# Shaping a minibinder against Romboutsia dUTP diphosphatase

The target is dUTP diphosphatase from Romboutsia.

Target sequence: MNNKVIDFTYALEKQKTFSKLLEDKKGIKQPSDIYNVPYSFILGLNSELYEIVNAAKMHKSYSKEKIDRDHVIEECADLLSWIGNTANFLEVKLITEVQEIQITAPEVIVVSLNDKINRLTWKKRVARYTLTDKILPLFVELIYSLGFDLNDLEEAYHKKMDKNILELEQGIWRN

Starting binder: DDDVREAFESLLRKAIEEKGPISPGRIKAYYKLFLKQLETGQDSPSAEDDLKLFDPSSLDSLDAQ

The two are predicted to dock like this:
Amino acid sequence: MNNKVIDFTYALEKQKTFSKLLEDKKGIKQPSDIYNVPYSFILGLNSELYEIVNAAKMHKSYSKEKIDRDHVIEECADLLSWIGNTANFLEVKLITEVQEIQITAPEVIVVSLNDKINRLTWKKRVARYTLTDKILPLFVELIYSLGFDLNDLEEAYHKKMDKNILELEQGIWRN
Amino acid sequence: DDDVREAFESLLRKAIEEKGPISPGRIKAYYKLFLKQLETGQDSPSAEDDLKLFDPSSLDSLDAQ
């Protein structure tokens, strides 16, 4: 059975570029820790995960508001940004092989992602496994469950990060 | 914890693919070493460096402790 290779290397490279620009322009250094993933990464990952919940109105089953799909995929791109930051911190590649993706309800995937993100509190060696083998496949599943493909995600990611980089270069970027 | 055991098993599969089969007795020793390294905070900068756990000389340090 043929495996599909999923590759988010573009996010690793873009996040390294942005982090260097943050240091150069604002003096902001990325967190370091010898043994553990800093809680700020876990909180950032969960924060963006729940922005997706908000944008897609997953917790408001009776809402009659139209879903702004551009906003949904933008929040997915923000989560990819934090996945990229975390991967750069852990010094792992964002390359995984998946077999056929089984699509489940997006809210089920979100609960599973939250569980695995919280498990990043383990030592870096275990966290590397959790990020690459648990979080990354669940993130891909979430994208498809929301009705997007990985090209949609990549386009939204570059659009968002190019805007962030431009704003940082112009001195108008806000955290 | 299931995630710790699964992380070790994932690394073991990669080591077997790269370096060939490992005897069950050595697997048990490498798992004890893995757990000890987690306790003492021994760090590894990348996933490729994680496989240094399975270098033959790594078990010498376990016996010394």

Every structure and binding effect described here is a computed prediction, and none is an experimental finding.

## Helix 1 and the loop after helix 2

Do Glu6→Lys, Phe34→Trp and Glu48→Trp together make the binder–target association less stable? Yes, it is predicted to become less stable, so the starting design remains the incumbent, the best so far. In helix 1, Glu6 forms a salt bridge with the target's Lys134 and a hydrogen bond with its Tyr129. Phe34 in helix 2 rests against the target's Arg125, while Glu48 in helix 3 has no lasting contact. The variant cannot be placed reliably on the target. Lysine facing lysine may repel, but these substitutions cannot be judged separately.

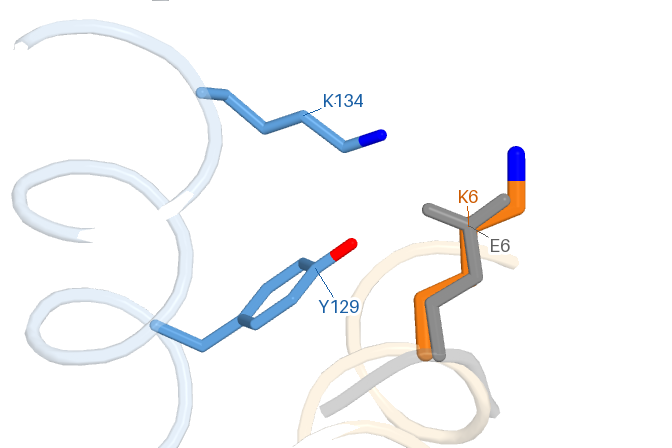
Glu6→Lys near the target's Tyr129 and Lys134, with the old side chain gray, the new one orange and target residues blue. Dashes in these pictures mark polar contacts in a single prediction; the discussion ignores those that don't recur across predictions.

Can you tell whether Gln42→Lys affects how the binder binds? In the predictions it doesn't appear to, and the incumbent stays. Gln42, in the loop between helices 2 and 3, only grazes the target's Tyr35, and lysine finds no steady partner. Elsewhere, helix 1 gains links to the target's Asp133 while Asp3 loses its salt bridge to the target's Lys116, with no evident net benefit.

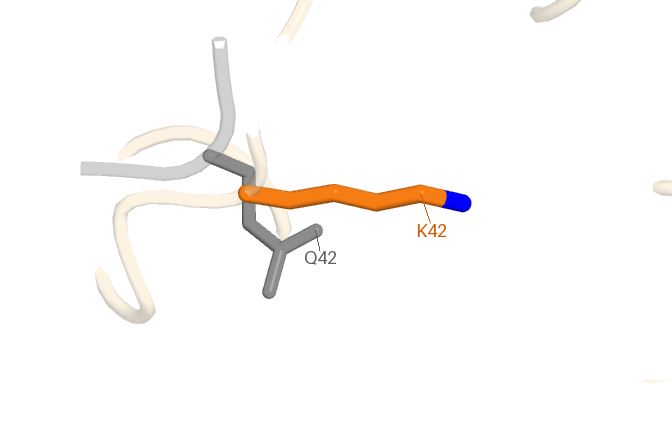
Gln42→Lys, with no target residue close enough to be drawn.

Is the Gly41→Leu variant a stronger binder than the incumbent? No, it is predicted to be far weaker and is dropped. Gly41 sits in the same loop, just brushing the target's Tyr35, and with leucine no dependable complex emerges. So faint a contact does not explain the loss. Glycine may allow a backbone turn or a close approach that larger residues cannot.

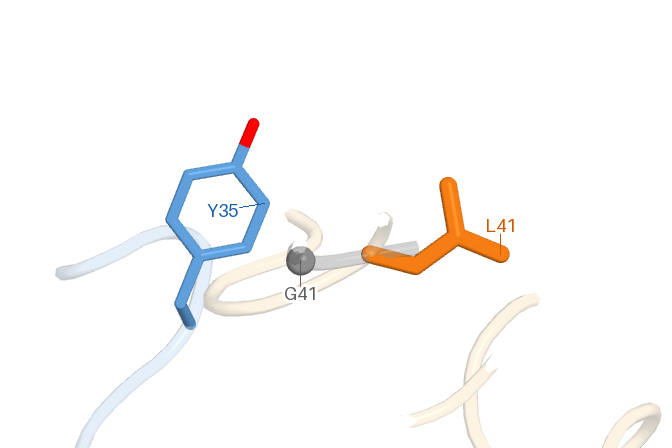
Gly41→Leu beside the target's Tyr35, with the variant laid onto the earlier design's pose.

How does the variant with Asp3→Val, Leu11→Thr and Gly41→Pro stack up against the incumbent? Behind it in predicted binding, so it is set aside. In helix 1, Asp3 pairs with the target's Lys116 and Arg119, and Leu11 leans on its Arg125. Valine removes a charge, threonine offers less nonpolar surface, and proline stiffens the loop. Any of these could contribute, and the variant's placement is too uncertain to show new contacts.

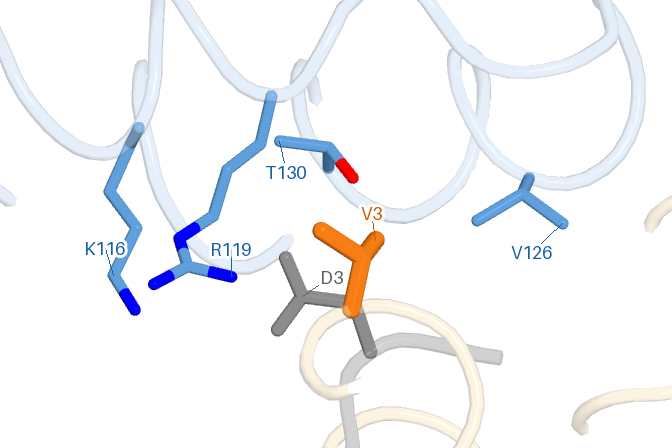
Asp3→Val with the target's Lys116, Arg119, Val126 and Thr130.

Do Glu6→Val, Ser10→Leu and Gln37→Arg give a stronger or weaker binder? Much weaker, by prediction, and the incumbent holds. Glu6 and Ser10 line helix 1 against the target's Tyr129, and Gln37 in helix 2 hydrogen-bonds to its Arg125. No convincing bound arrangement is found. Valine cannot pair with the target's Lys134, leucine adds bulk, and arginine would face another arginine, so there are several plausible causes.

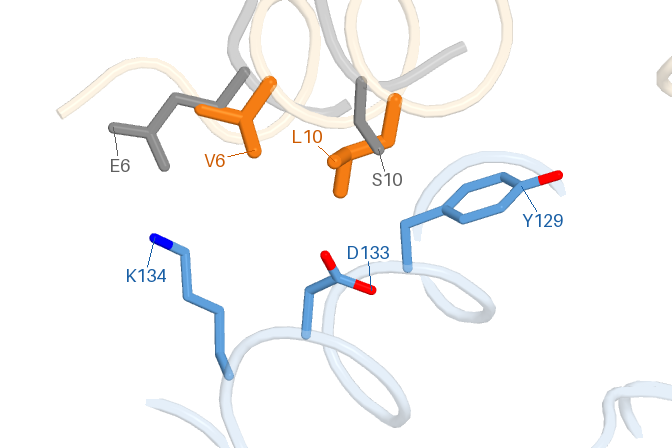
Glu6→Val and Ser10→Leu near the target's Tyr129, Asp133 and Lys134.

## Around the target's Arg125

Does Leu53→Asp make the association less stable? Yes, modelled stability falls, and the substitution is discarded. Leu53 in helix 3 lies at the edge of the target's Arg125. An acid might seem a natural partner, yet the variant has no well-defined position on the target. The marginal contact explains little; perhaps leucine helps hold the binder's own helices together.

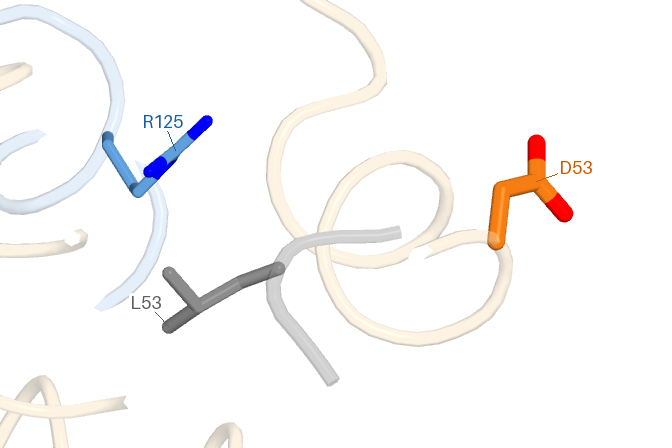
Leu53→Asp near the target's Arg125, with the variant laid onto the earlier design's pose.

Do Leu38→Val, Asp43→Leu and Leu53→Tyr affect binding? They seem to: predicted binding weakens sharply, and none is kept. Leu38 in helix 2 nestles against the target's Lys123 and Val126. Asp43 in the loop skims the target's Lys124, and Leu53 skims its Arg125. Valine has a shorter reach and suits helices less well than leucine, but with no trustworthy complex and no separate tests, its share of the loss is unknown.

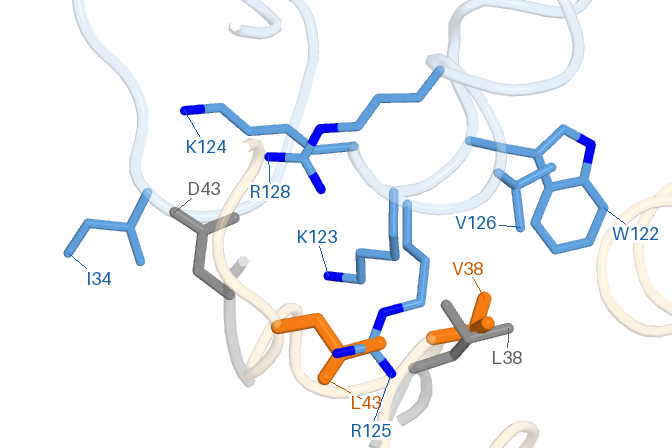
Asp43→Leu and Leu38→Val near the target's Ile34, Lys123, Lys124, Arg125 and Val126, with the variant laid onto the earlier design's pose.

Is the Asp50→Asn variant a stronger binder than the incumbent? No, it is computed to be much weaker, and aspartate stays. From helix 3, Asp50 forms salt bridges with the target's Arg125 and Arg128. Asparagine has nearly the same shape but no charge, and the variant fails to settle convincingly on the target. This suggests that the arginines need a negative partner here.

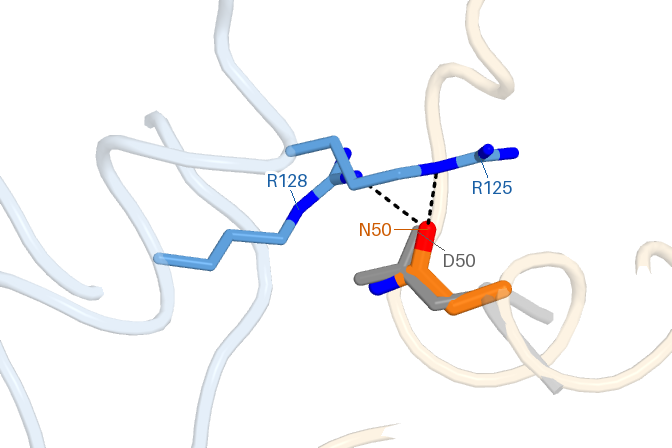
Asp50→Asn with the target's Arg125 and Arg128.

## The helices along the target's Arg119 and Tyr129

How does the Lys14→Arg variant stack up against the incumbent? Ahead of it in predicted binding, so it becomes the new incumbent. Lys14 in helix 1 has no persistent target contact. Arginine lies against the target's Tyr129, hydrogen-bonds to Thr132 and forms a salt bridge with Asp133. Its broad, flat charged group probably serves these partners together better than lysine's small tip can. The binder's Ser10 also gains a hydrogen bond to Asp133, while its Glu6 lets go of Tyr129.

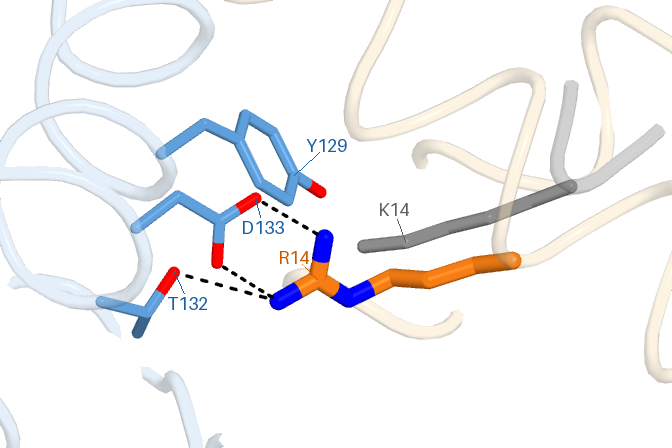
Lys14→Arg with the target's Tyr129, Thr132 and Asp133.

With Asp3→Tyr, Leu38→Asn and Ala47→Ser, is the binder stronger or weaker? Far weaker in the prediction, so the Arg14 design carries on. In the incumbent, Asp3 meets the target's Arg119 and Trp122, and Leu38 covers its Arg125 and Val126. Ala47 in helix 3 touches the target's Val92 and makes a backbone hydrogen bond with its Glu91. The variant's placement is unresolved. Losing a charge and turning nonpolar contacts polar could both matter.

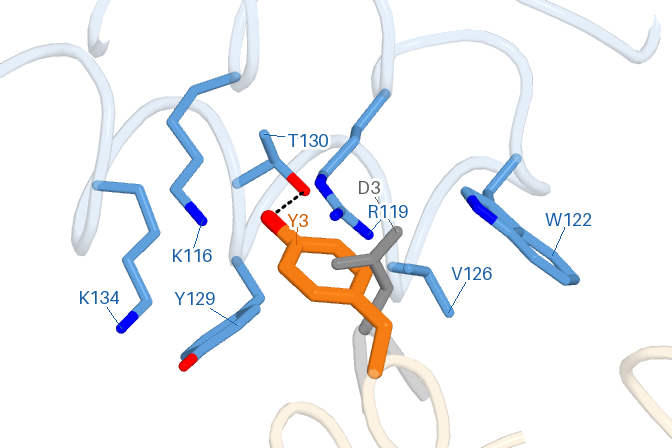
Asp3→Tyr with target residues including Lys116, Arg119, Trp122 and Val126.

Do Asp3→Glu, Asp43→Gln and Ala47→Glu make the association less stable? Yes, much less stable as modelled, and the set is rejected. Position 3 keeps its charge near the target's Arg119, position 43 loses its charge at the fringe of the target's Ile34 and Tyr35, and position 47 gains one beside the target's Glu91 and Val92. No reliable complex results, and the old contacts do not reveal why.

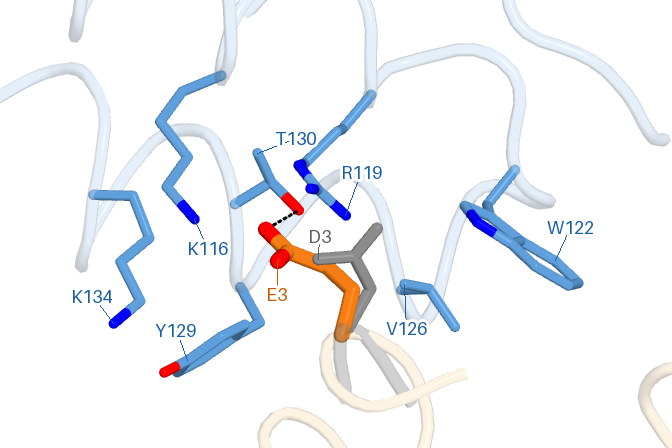
Asp3→Glu with target residues including Lys116, Arg119, Trp122 and Val126.

Can you tell whether Asp3→Tyr alone affects binding? It seems to: predicted binding weakens, and Asp3 is retained. Tyrosine still touches the target's Arg119 and reaches Val126, but gives up the salt bridge to Arg119 and the contact with Trp122. The binder's Ser46 also loses a backbone hydrogen bond to the target's Arg128. An aromatic ring apparently does not compensate for the missing charge.

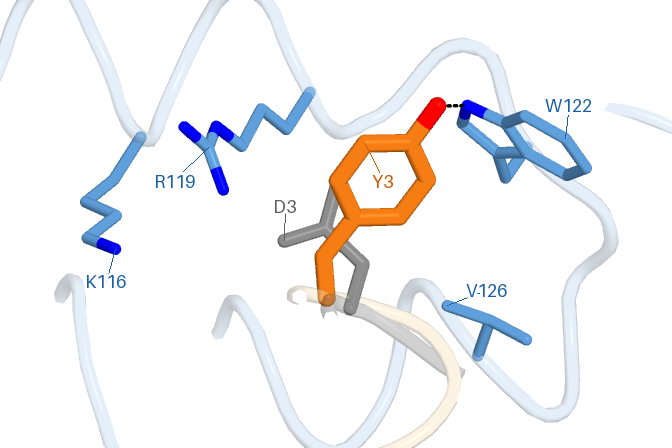
Asp3→Tyr with the target's Lys116, Arg119, Trp122 and Val126.

Do Ser10→Arg, Gln37→Tyr and Asp50→Leu make a stronger binder than the incumbent? No, a far weaker one is predicted, and it goes no further. Ser10 hydrogen-bonds to the target's Asp133, Gln37 to its Arg125, and Asp50 to its Tyr129 while also pairing with Arg125 and Arg128. The variant finds no credible seat on the target. Removing the charge at position 50 fits the asparagine result, though the bulkier residues at 10 and 37 may also contribute.

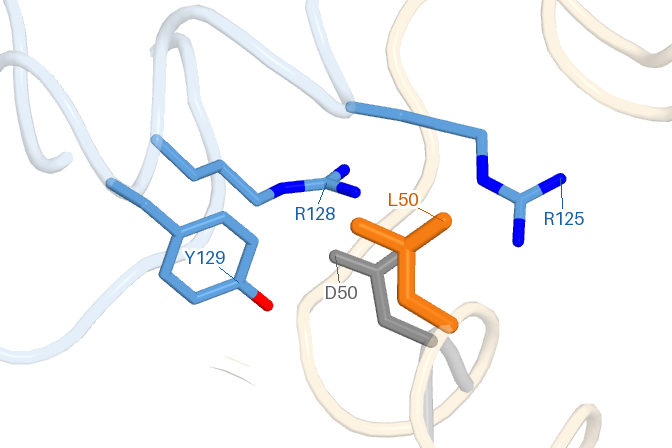
Asp50→Leu near the target's Arg125, Arg128 and Tyr129, with the variant laid onto the earlier design's pose.

How does the Asp50→Glu variant compare with the incumbent? It falls far behind in computed binding and is not adopted. Glutamate keeps the salt bridge to the target's Arg128 but loses aspartate's links to Arg125 and Tyr129. In helix 1, Arg14 leaves Tyr129 and Arg13 loses its pairing with the target's Asp133. Charge alone is evidently insufficient: the site seems to need aspartate's short reach as well.

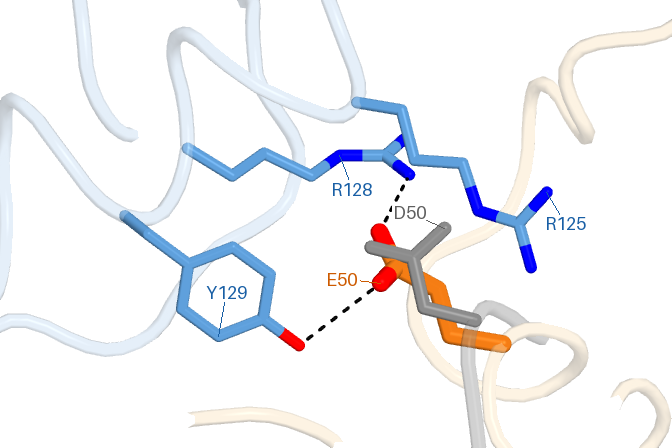
Asp50→Glu with the target's Arg125, Arg128 and Tyr129.

## The edges of the interface

Do Glu6→Asp, Glu17→Lys and Ala47→Glu give a stronger or weaker binder? Much stronger, by prediction, and this variant becomes the incumbent. Asp6 preserves the salt bridge to the target's Lys134. In helix 1, Glu17 sits near the like-charged Glu97 of a target strand, and lysine turns that likely repulsion into a salt bridge. Glu47 keeps alanine's contacts, reaches the target's Tyr129 and hydrogen-bonds to the backbone of its Lys93. No substitution can take sole credit, and Ala47→Glu also appeared in a far weaker variant, so its value may depend on context.

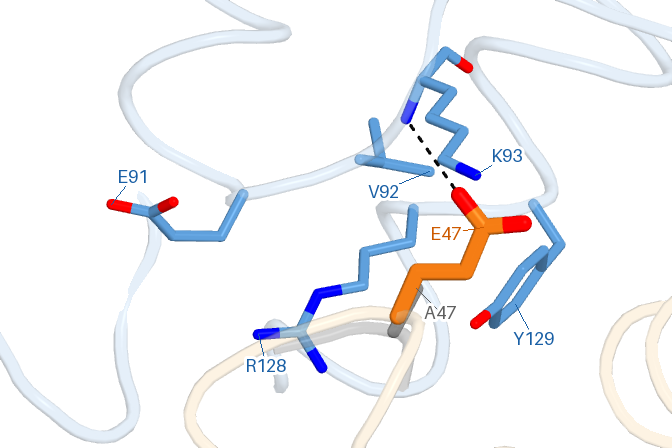
Ala47→Glu with the target's Glu91, Val92, Lys93, Arg128 and Tyr129.

Do Val4→Ala, Asp6→Glu and Pro45→Gly make the association less stable? Yes, predicted stability declines, so the incumbent stands. Position 4 in helix 1 still grazes the target's Val126, position 6 still pairs with its Lys134, and position 45 in the loop keeps a backbone hydrogen bond to its Arg128. These contacts do not explain the decline. Glycine may loosen the loop, which would fit the binder's Gln37 and Ser44 no longer pressing against the target's Arg125.

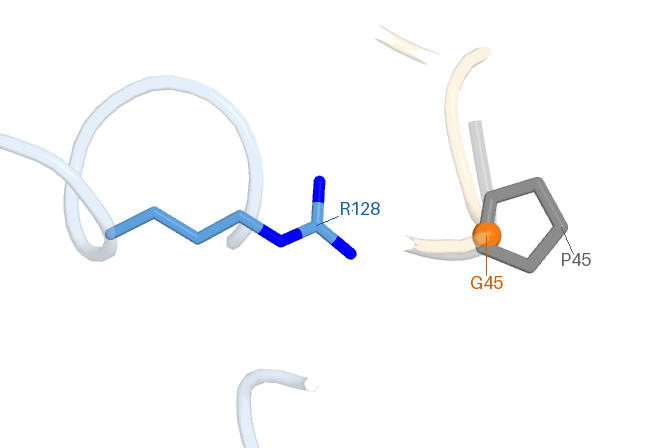
Pro45→Gly beside the target's Arg128.

Do Asp3→Glu, Gln42→Lys and Asp43→Gln affect binding? They don't appear to in the predictions, and the incumbent is unchanged. Glu3 maintains the salt bridge to the target's Arg119, and position 42 stays at the margin of its Arg125. Gln43 now lies against the target's Ile34 and Tyr35 and hydrogen-bonds to the latter. Added contacts need not bring a net gain.

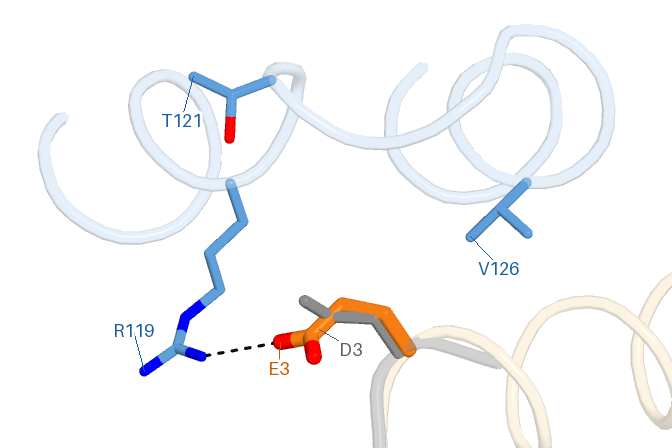
Asp3→Glu with the target's Arg119, Thr121 and Val126.

Is the variant with only Asp3→Glu a stronger binder than the incumbent? No, it is predicted to be equivalent, and Asp3 stays. Glutamate retains the salt bridge to the target's Arg119 and also touches its Trp122. Unlike position 50, this site near the binder's end seems to accommodate either acid.

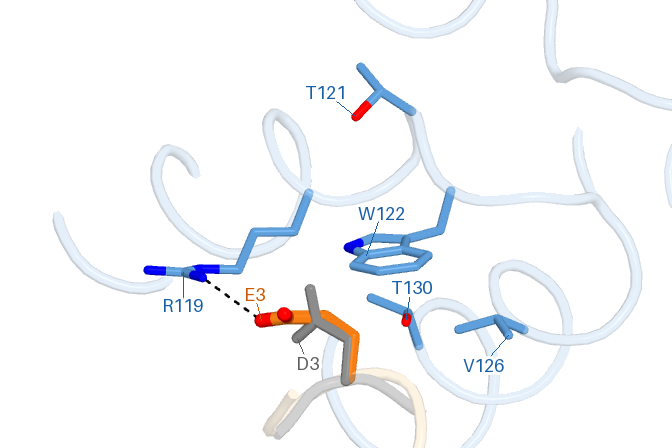
Asp3→Glu with target residues including Arg119, Trp122 and Val126.

## What this target wants from a binder

The best design overall carries Glu6→Asp, Lys14→Arg, Glu17→Lys and Ala47→Glu, and is predicted to bind far better than the start.

Final binder: DDDVRDAFESLLRRAIKEKGPISPGRIKAYYKLFLKQLETGQDSPSEEDDLKLFDPSSLDSLDAQ

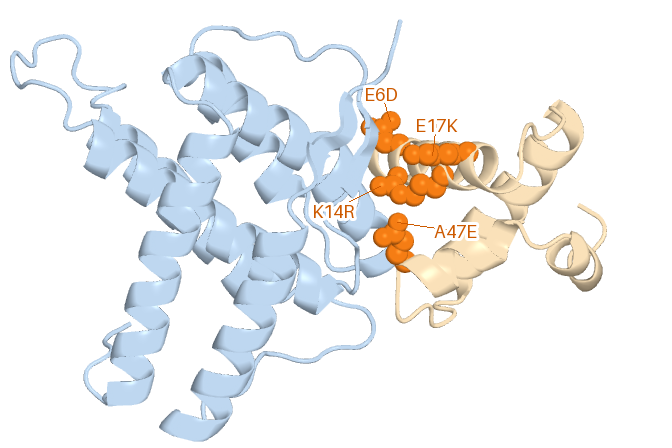
The whole final complex, with the target pale blue, the binder pale orange and side chains that differ from the start as orange spheres.

The predictions favor matching charges along helix 1: either acid at binder position 3 for the target's Arg119, an acid at 6 for Lys134, and arginine at 14 for Tyr129, Thr132 and Asp133. The binder's Ser10 and Arg13 also engage Asp133, while Ala7 and Leu11 give Tyr129 a nonpolar surface. Lys17, facing the target's Glu97, and Glu47, beside its Glu91–Lys93 loop, are favored as a set with Asp6.

In helix 3, the predictions strongly favor aspartate at 50, whose charge and length both appear to suit the target's Arg125 and Arg128. Polar Gln37 and nonpolar Leu38 support the contact with Arg125, though neither was changed alone. The loop binds largely through the backbone of Gly41, Ser44 and Pro45, while positions 42 and 43 seem more tolerant.

The predictions argue against replacing Asp50, even conservatively, and against tyrosine at 3, leucine at 41 or aspartate at 53. Those last two cases show that a residue with hardly any target contact can still matter.